# A nanobody against a DUF3892 domain-containing protein

Our target is a DUF3892 domain-containing protein from Nitrososphaerota.

Target sequence: MTKWADFLISAVRYSPDRKHIEEMKQHEDNEGIPGNESVVNRQTVADGVKKGKTYMTVFSSGTNWRIGSRVRRFIVDGNYYLRVDKNKVDRDNLGTLPEF

Starting nanobody, numbered sequentially along the chain: QVQLQESGGGLVQAGGSLRLSCAASGRTDSINAVGWFRQAPGTEREFVAAIYWSSGSTYYADSVKGRFTISIDKAKNTVYLQMNSLKPEDTAVYYCAALLKGATGGEYNYWGQGTQVTVSS

Predicted structure:
């Protein structure tokens, strides 16, 4: 199995106003199998992306995992945001990841 | 399925108070949080306050901190928004919204129809 990314993201917690991610469930990528889960904050992932680490979303499908999309970091009006699409708007969004 | 019904809106003079209610029905055991949002004509909907159903933890927009209080009566499946020291800029349609356990997509899942709040100077 080929490694997909430096880290995999399986779940997200948004702020109550839905504009920002507060936390994410992160895993090491064990050759296409998500490793041990840890909860990381928004800044940790943003810093990782800025330093060139790759983050991919993953979705549970029964007993298997399906690879999703790359987490991207971009700037809007001096503030960074995290998204899995190419839309440069002032809102985080990791697509259809489940919330915890 | 969750249904939400707002009530308590109306006309009030600046400095006055109103209490909004958001009655939830249906599968209320699936609710993670309830939020209040508002929208004035020509503006985008904005976050006002939220409360987590289980923990009771509360969150407020900066524009309403110290004036608005969100609370929950779990026995009645009802969330309240106490609005004190009202200002003309609080004039808007107020919506309650429910975030379900296990939600996806980053949005609240169910929305009420809204209740008008008008604050006259």
């Amino acid at each position: 199995m080929t490694k997909w990314a430096d880290f995999l993201i399986s779940a997200v917690r948004y702020s109550p106003d839905r504009k920002h991610i507060e936390e994410m469930k992160q895993h090491e990528d064990n050759e296409g199998i998500p490793g041990n889960e840890s909860v990381v904050n928004r800044q940790t992932v943003a810093d990782g992306v800025k330093k060139g680490k790759t983050y991919m979303t993953v979705f549970s499908s029964g007993t298997n995992w399906r690879i999703g999309s790359r987490v991207r970091r971009f700037i809007v009006d001096g503030n960074y945001y995290l998204r899995v699409d190419k839309n440069k708007v002032d809102r985080d969004n990791l697509g259809t990841l489940p919330e915890f | 399925q969750v249904q939400l019904q707002e009530s308590g809106g109306g006309l009030v003079q600046a400095g006055g108070s109103l209490r909004l209610s958001c009655a939830a029905s249906g599968r209320t055991d699936s609710i993670n949080a309830v939020g209040w949002f508002r929208q004035a004509p020509g503006t985008e909907r904005e976050f006002v306050a939220a409360i987590y159903w289980s923990s009771g933890s509360t969150y407020y927009a900066d524009s309403v901190k110290g004036r608005f209080t969100i609370s929950i009566d779990k026995a009645k499946n009802t969330v309240y928004l106490q609005m004190n020291s009202l200002k003309p800029e609080d004039t808007a349609v107020y919506y309650c919204a429910a975030l379900l356990k296990g939600a996806t997509g980053g949005e609240y899942n169910y929305w009420g129809q809204g209740t008008q709040v008008t604050v006259s100077s």

Every structure and outcome we discuss is computed, and none is measured at the bench.

## p.Ala103Tyr/p.Gly105His

After p.Ala103Tyr/p.Gly105His, the predicted affinity for the target is lower. In the starting binder's CDR3, Ala103 hydrogen-bonds backbone to backbone with the target's Glu99, and the Gly105 backbone bonds to the target's Asn93. The variant has no reliable pose. Rings may crowd this close approach, though we cannot blame either one separately. The starting design remains the current lead.

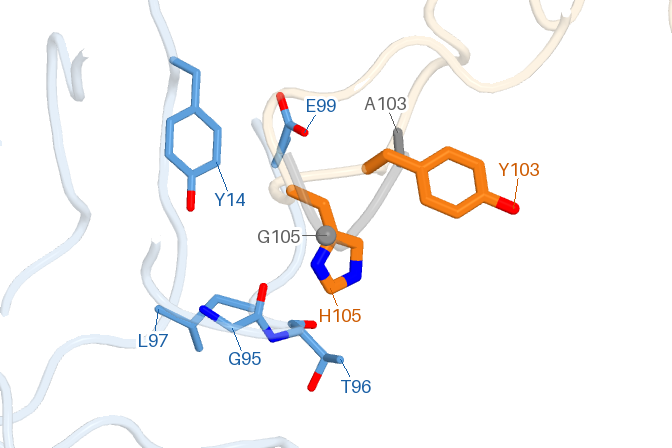
Here p.Ala103Tyr/p.Gly105His is overlaid on the earlier pose, with old side chains gray, new ones orange, and target residues, including Tyr14, Leu97 and Glu99, blue. In every panel, a dashed line is a polar contact in that particular model; the text follows the consensus of the predictions, so the two can differ.

## p.Ala33Leu

With p.Ala33Leu, predicted affinity is greatly improved. Ala33, in CDR1, makes no lasting contact, whereas leucine reaches the target's Pro16. Covering that nonpolar ring is a plausible source of the gain. Elsewhere, binder Ala50 also settles against Pro16 and binder Gly102 gains a backbone bond with the target's Glu99, although Gly105 loses its bond. This variant becomes the current lead.

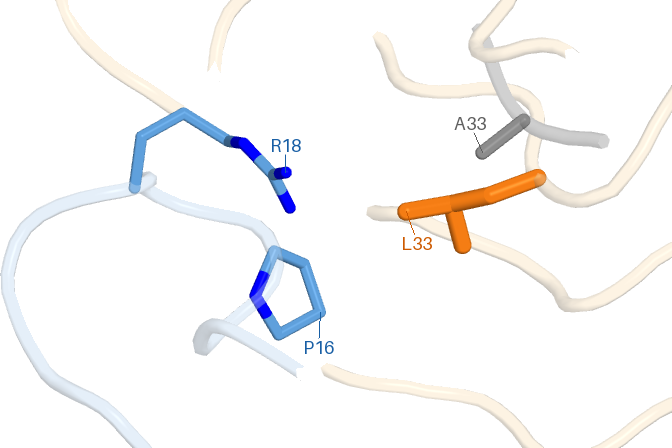
We see p.Ala33Leu beside the target's Pro16 and Arg18.

## p.Leu100Ala

Modelled affinity following p.Leu100Ala turns out essentially unchanged. Neither side chain at this CDR3 position holds a steady contact, so the leucine seems dispensable. The binder's Gly105 picks up backbone hydrogen bonds to the target's Asn93 and Gly95, without any clear benefit. We keep the current lead as it is.

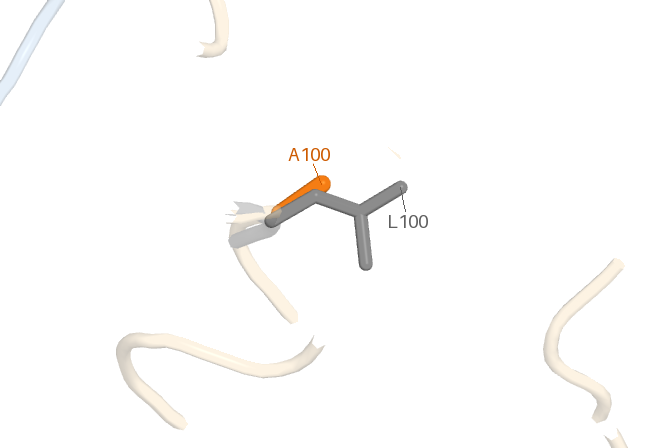
At p.Leu100Ala, no target residue is near enough to draw.

## p.Tyr108Val

Introducing p.Tyr108Val into the binder sharply lowers its predicted affinity. Tyr108, in CDR3, does two jobs: it hydrogen-bonds to the backbone of the target's Pro16 and rests against the target's Arg18. Valine is short and has no hydroxyl, so it probably does neither, and no dependable pose emerges. The tyrosine stays.

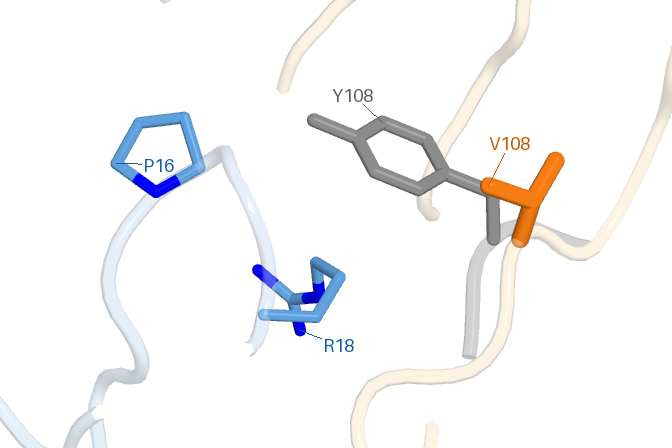
The earlier pose carries an overlay of p.Tyr108Val, next to the target's Pro16 and Arg18.

## p.Ala103Leu

After p.Ala103Leu, the computed affinity is much lower. The backbone bond from binder position 103 to the target's Glu99 disappears, and leucine finds no stable contact in return. The binder also loses the Gly102 bond and the Ala50 packing. So a side chain can matter even where the backbone makes the contact, perhaps by changing how the loop lies. We retain alanine.

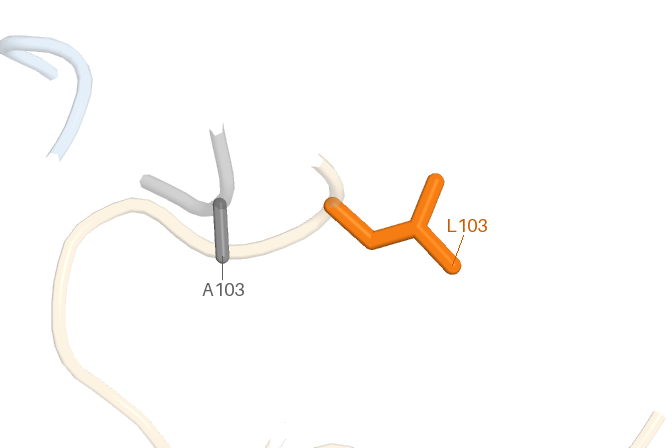
This view of p.Ala103Leu has no target residue within drawing range.

## p.Leu100Ala/p.Lys101Arg

Predicted affinity with p.Leu100Ala/p.Lys101Arg is improved. Binder Lys101 only grazes the target's Glu99, and neither new CDR3 residue makes a steady contact. The changes lie elsewhere. Binder Tyr52 and Tyr108 now pack against the target's Pro16, and Gly105 regains its bond to the target's Asn93. Meanwhile, the Ala50 packing and Gly102 bond are lost, as is the contact between binder Thr104 and target Thr96.

Since p.Leu100Ala alone is neutral, the arginine appears to make the difference, at least alongside Ala100 and presumably indirectly. Both mutations join Leu33 in the current lead.

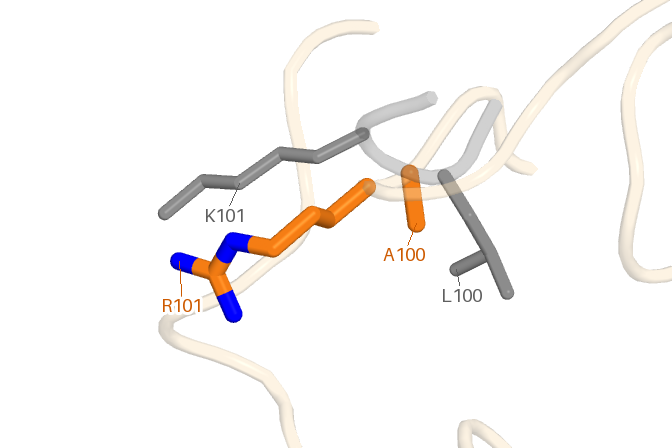
The pair p.Leu100Ala/p.Lys101Arg appears with no target residue close enough to show.

## p.Gly105Tyr

Expected affinity following p.Gly105Tyr turns out far lower. The binder's Gly105 uses its backbone to bond with the target's Asn93, and with tyrosine the complex cannot be placed with confidence. Glycine takes little room and allows backbone angles that other residues resist, and either property could matter here. We set this mutation aside.

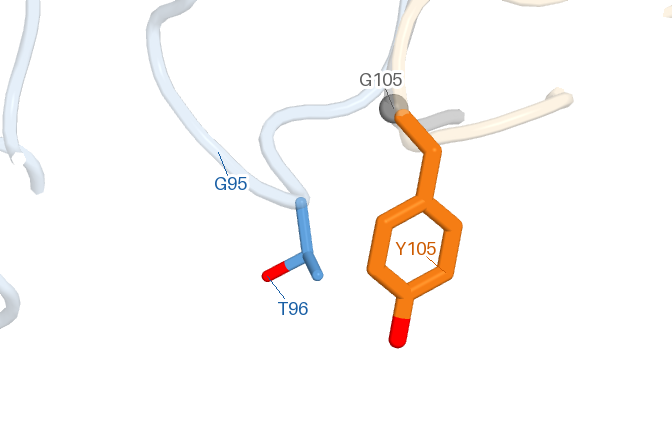
Here p.Gly105Tyr sits near the target's Gly95 and Thr96.

## p.Tyr59Phe/p.Tyr108Phe

Introducing p.Tyr59Phe/p.Tyr108Phe lowers the modelled affinity. Each mutation removes a hydroxyl. In CDR2, Phe59 still lies against the target's Pro16, as the tyrosine does. Phe108 keeps the target's Arg18 but loses both its hydrogen bond and its packing with Pro16. That points toward position 108, although this step alone cannot separate the two. The current lead keeps both tyrosines.

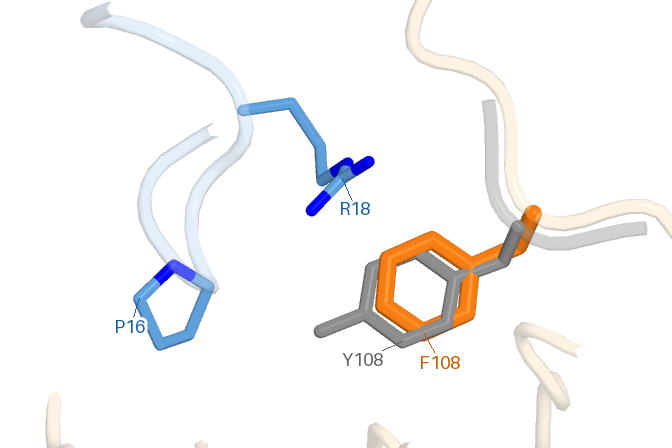
From this pair, p.Tyr108Phe is shown with the target's Pro16 and Arg18.

## p.Leu99Tyr

After p.Leu99Tyr, the predicted affinity is far lower. The binder's Leu99, in CDR3, nestles against the target's Arg18 and Glu99. Both are charged, but their carbon stems offer nonpolar surface for a leucine. Tyrosine yields no trustworthy pose, possibly because its long, flat side chain does not fit there. Leucine stays.

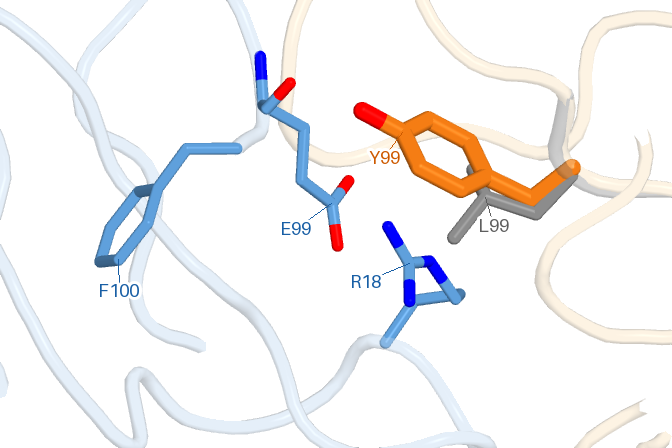
We overlay p.Leu99Tyr on the earlier pose, by the target's Arg18, Glu99 and Phe100.

## p.Tyr59Leu

With p.Tyr59Leu, computed affinity is greatly reduced. Binder Tyr59 packs against the target's Pro16, and the leucine variant has no well-defined pose. Recall that phenylalanine preserves this contact. Aromatic faces pair well with proline rings, so we infer that this position needs a ring and that being hydrophobic is not enough. We do not carry leucine forward.

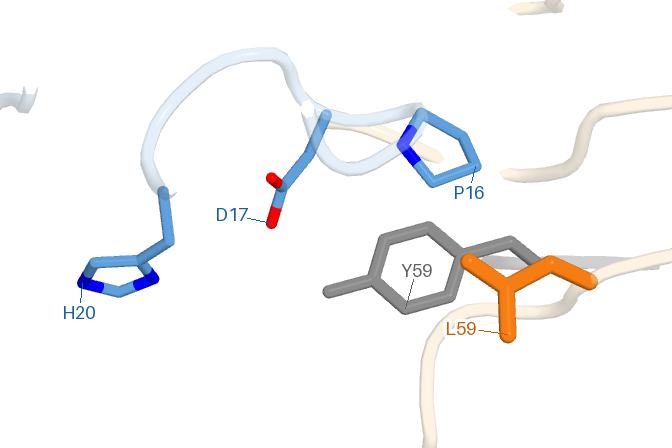
The target's Pro16, Asp17 and His20 are drawn around p.Tyr59Leu.

## p.Val34Met

Predicted affinity following p.Val34Met turns out about the same. This CDR1 position adjoins the binder's Leu33, yet neither valine nor methionine keeps contact with the target. Neighbouring side chains often point in opposite directions, which may explain the tolerance. The current lead retains valine.

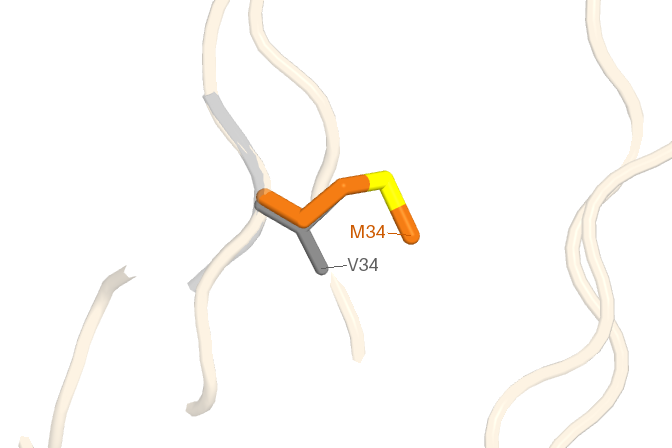
No target residue lies close enough to appear with p.Val34Met.

## p.Ala50Val/p.Thr104Met

Introducing p.Ala50Val/p.Thr104Met strongly lowers the expected affinity. In the current lead, CDR2's Ala50 just brushes the target's Pro16, while CDR3's Thr104 packs against the target's Leu97 and Pro98. With both enlarged, no reliable pose remains. Valine might crowd the proline, or methionine might unseat the loop, and we cannot tell which. We adopt neither.

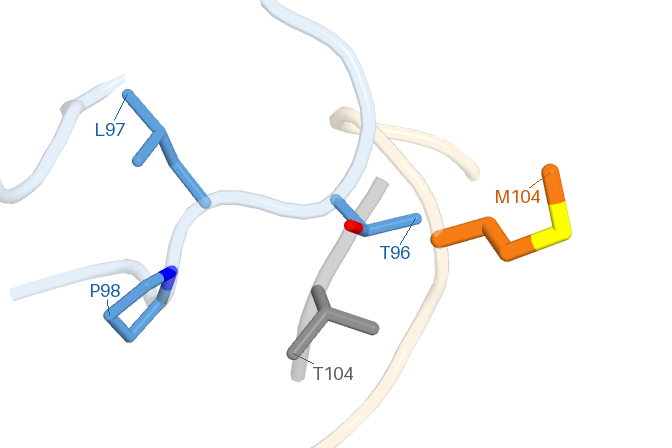
From this pair, p.Thr104Met is shown beside the target's Thr96, Leu97 and Pro98.

## p.Leu33Phe/p.Gly105Glu

After p.Leu33Phe/p.Gly105Glu, the modelled affinity is much lower. Binder Leu33 normally touches the target's Pro16, and Gly105 bonds to the target's Asn93, but this variant's placement is uncertain. Replacing that glycine with tyrosine is already costly, so glutamate is a reasonable suspect, and we learn little about phenylalanine itself. The current lead stands.

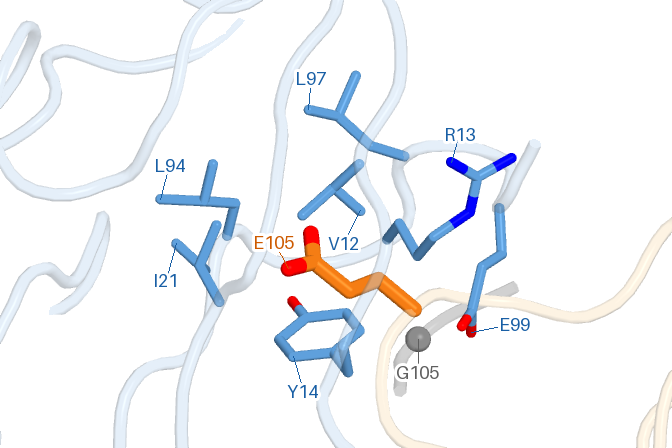
One of the pair, p.Gly105Glu, is laid onto the earlier pose among target residues including Tyr14, Leu94, Leu97 and Glu99.

## p.Gly106Asp

Predicted affinity with p.Gly106Asp is sharply reduced. Now look at the contacts. Aspartate keeps this CDR3 position's backbone bond to the target's Arg18. It adds packing on the target's Tyr14, a salt bridge with Arg91 and a hydrogen bond to Asn93. Next door, binder Gly105 trades its Asn93 bond for a backbone bond with the target's Leu97.

These contacts do not explain the loss. Burying a charge or straining the loop might cost more than they repay, but that is conjecture. We keep glycine.

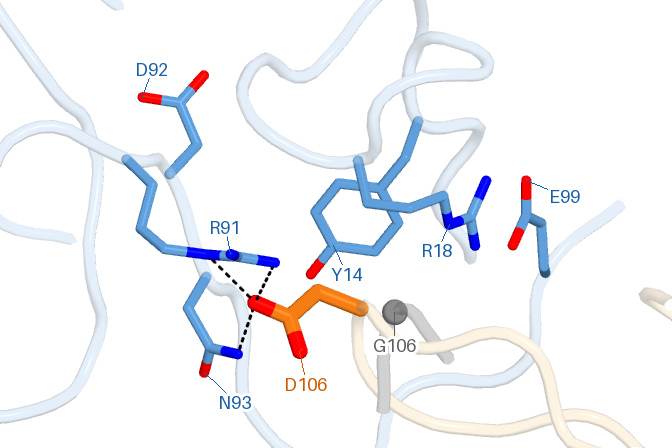
Here p.Gly106Asp is surrounded by target residues including Tyr14, Arg18, Arg91 and Asn93.

## p.Tyr108Phe

Computed affinity following p.Tyr108Phe alone turns out lower. Again the ring stays against the target's Arg18, while the hydrogen bond and packing with the target's Pro16 vanish. Removing this one hydroxyl is therefore enough to do harm, and could account for the earlier double-phenylalanine result. Tyrosine remains in the current lead.

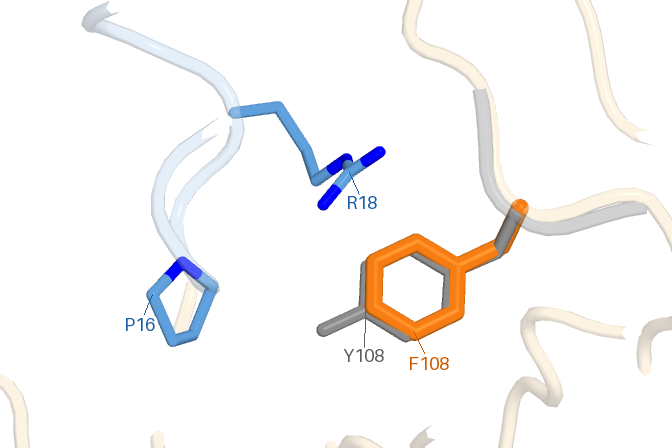
The single mutation p.Tyr108Phe is shown with the target's Pro16 and Arg18.

## p.Tyr108Arg

Introducing p.Tyr108Arg lowers the predicted affinity steeply. Tyrosine's contacts with the target's Pro16 and Arg18 give way to an unresolved pose. Arginine can donate hydrogen bonds, but it is flexible, lacks the aromatic ring and would bring a positive charge close to Arg18. We discard it.

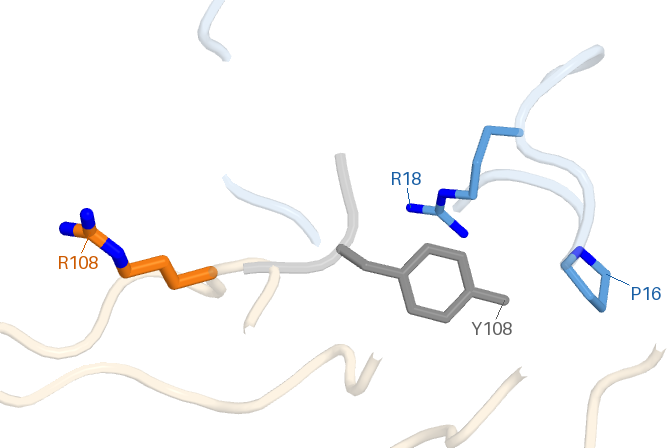
An overlay on the earlier pose places p.Tyr108Arg near the target's Pro16 and Arg18.

## p.Gly105Pro/p.Tyr108Phe

After p.Gly105Pro/p.Tyr108Phe, the expected affinity is far lower. Binder Gly105 bonds to the target's Asn93 and Tyr108 to the target's Pro16, but with both replaced we get no credible pose. Phenylalanine alone costs less and keeps a pose, so proline seems to add damage, plausibly because it stiffens the backbone and has no amide hydrogen. Neither is kept.

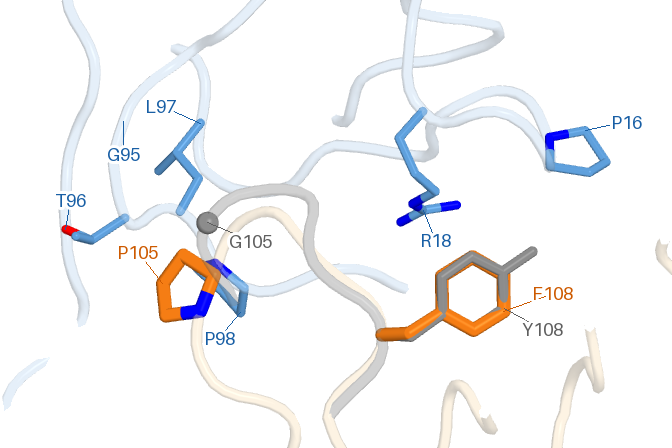
We lay p.Gly105Pro/p.Tyr108Phe onto the earlier pose, with the target's Pro16, Arg18 and Gly95 through Pro98.

## p.Tyr108Ser

With p.Tyr108Ser, modelled affinity is greatly reduced, and the pose becomes uncertain. Serine has a hydroxyl, but probably lacks the reach to bond with the target's Pro16 or cover its Arg18. Together with the phenylalanine result, this suggests that ring and hydroxyl work as a unit. The current lead is unchanged.

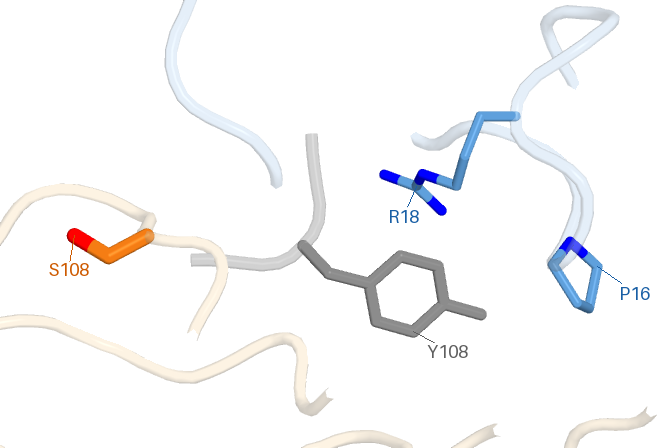
Superimposed on the earlier pose, p.Tyr108Ser appears with the target's Pro16 and Arg18.

## p.Leu33Lys/p.Gly106Ala

Predicted affinity following p.Leu33Lys/p.Gly106Ala turns out much lower. Lysine puts a charge where binder Leu33 covers the target's Pro16, and alanine adds a methyl where binder Gly106 bonds to the target's Arg18. No convincing pose results. Either mutation could be responsible, and we take neither.

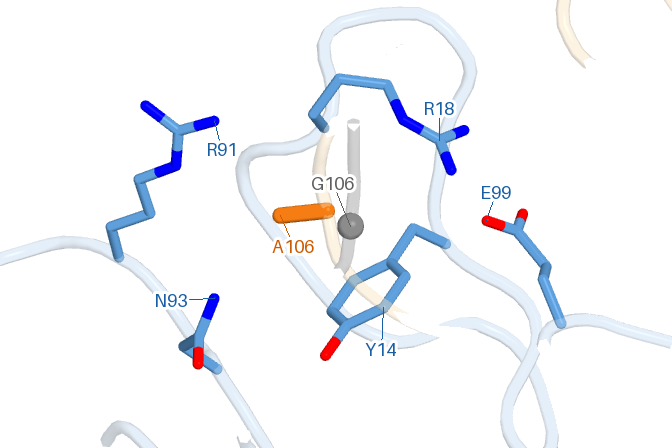
From this pair, p.Gly106Ala is overlaid on the earlier pose near target residues including Tyr14, Arg18 and Arg91.

## What this target wants

Our best design carries p.Ala33Leu/p.Leu100Ala/p.Lys101Arg. Its predicted affinity is far above that of the starting nanobody, though confidence in the modelled interface is only moderate.

Final sequence: QVQLQESGGGLVQAGGSLRLSCAASGRTDSINLVGWFRQAPGTEREFVAAIYWSSGSTYYADSVKGRFTISIDKAKNTVYLQMNSLKPEDTAVYYCAALARGATGGEYNYWGQGTQVTVSS

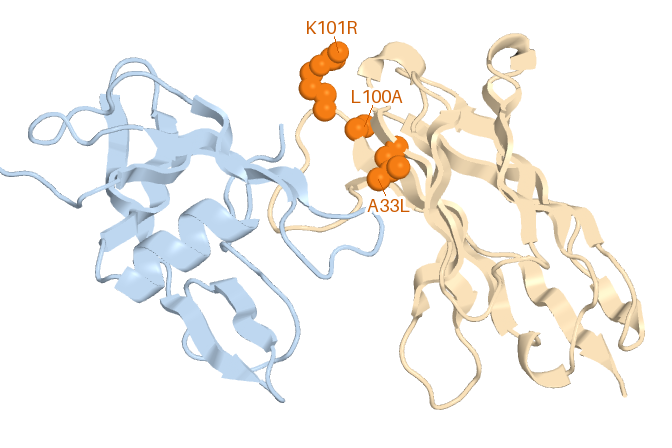
The whole final complex shows the target in pale blue, the binder in pale orange and the mutated side chains as orange spheres.

First, the predictions favor surrounding the target's Pro16 with nonpolar and aromatic side chains: the binder's Leu33, framework Phe47, Tyr52, Tyr59 and Tyr108. Leucine at 33 brings the large gain, and position 59 appears to need a ring.

Second, they favor tyrosine at binder position 108, bonding to the backbone of the target's Pro16 while lying against its Arg18. Every replacement we see does worse. Binder position 99, which meets the target's Arg18 and Glu99, prefers leucine to tyrosine.

Third, they favor small CDR3 residues where the backbone does the bonding: Ala103 with the target's Glu99, Gly105 with its Asn93 and Gly106 with its Arg18. Between them, binder Thr104 rests on the target's Leu97 and Pro98. Away from direct contact, positions 34 and 100 tolerate the changes tried, and Arg101 helps alongside Ala100.

Finally, the predictions argue against adding bulk, charge or proline at binder positions 103, 105 and 106, even when the new side chain makes attractive contacts.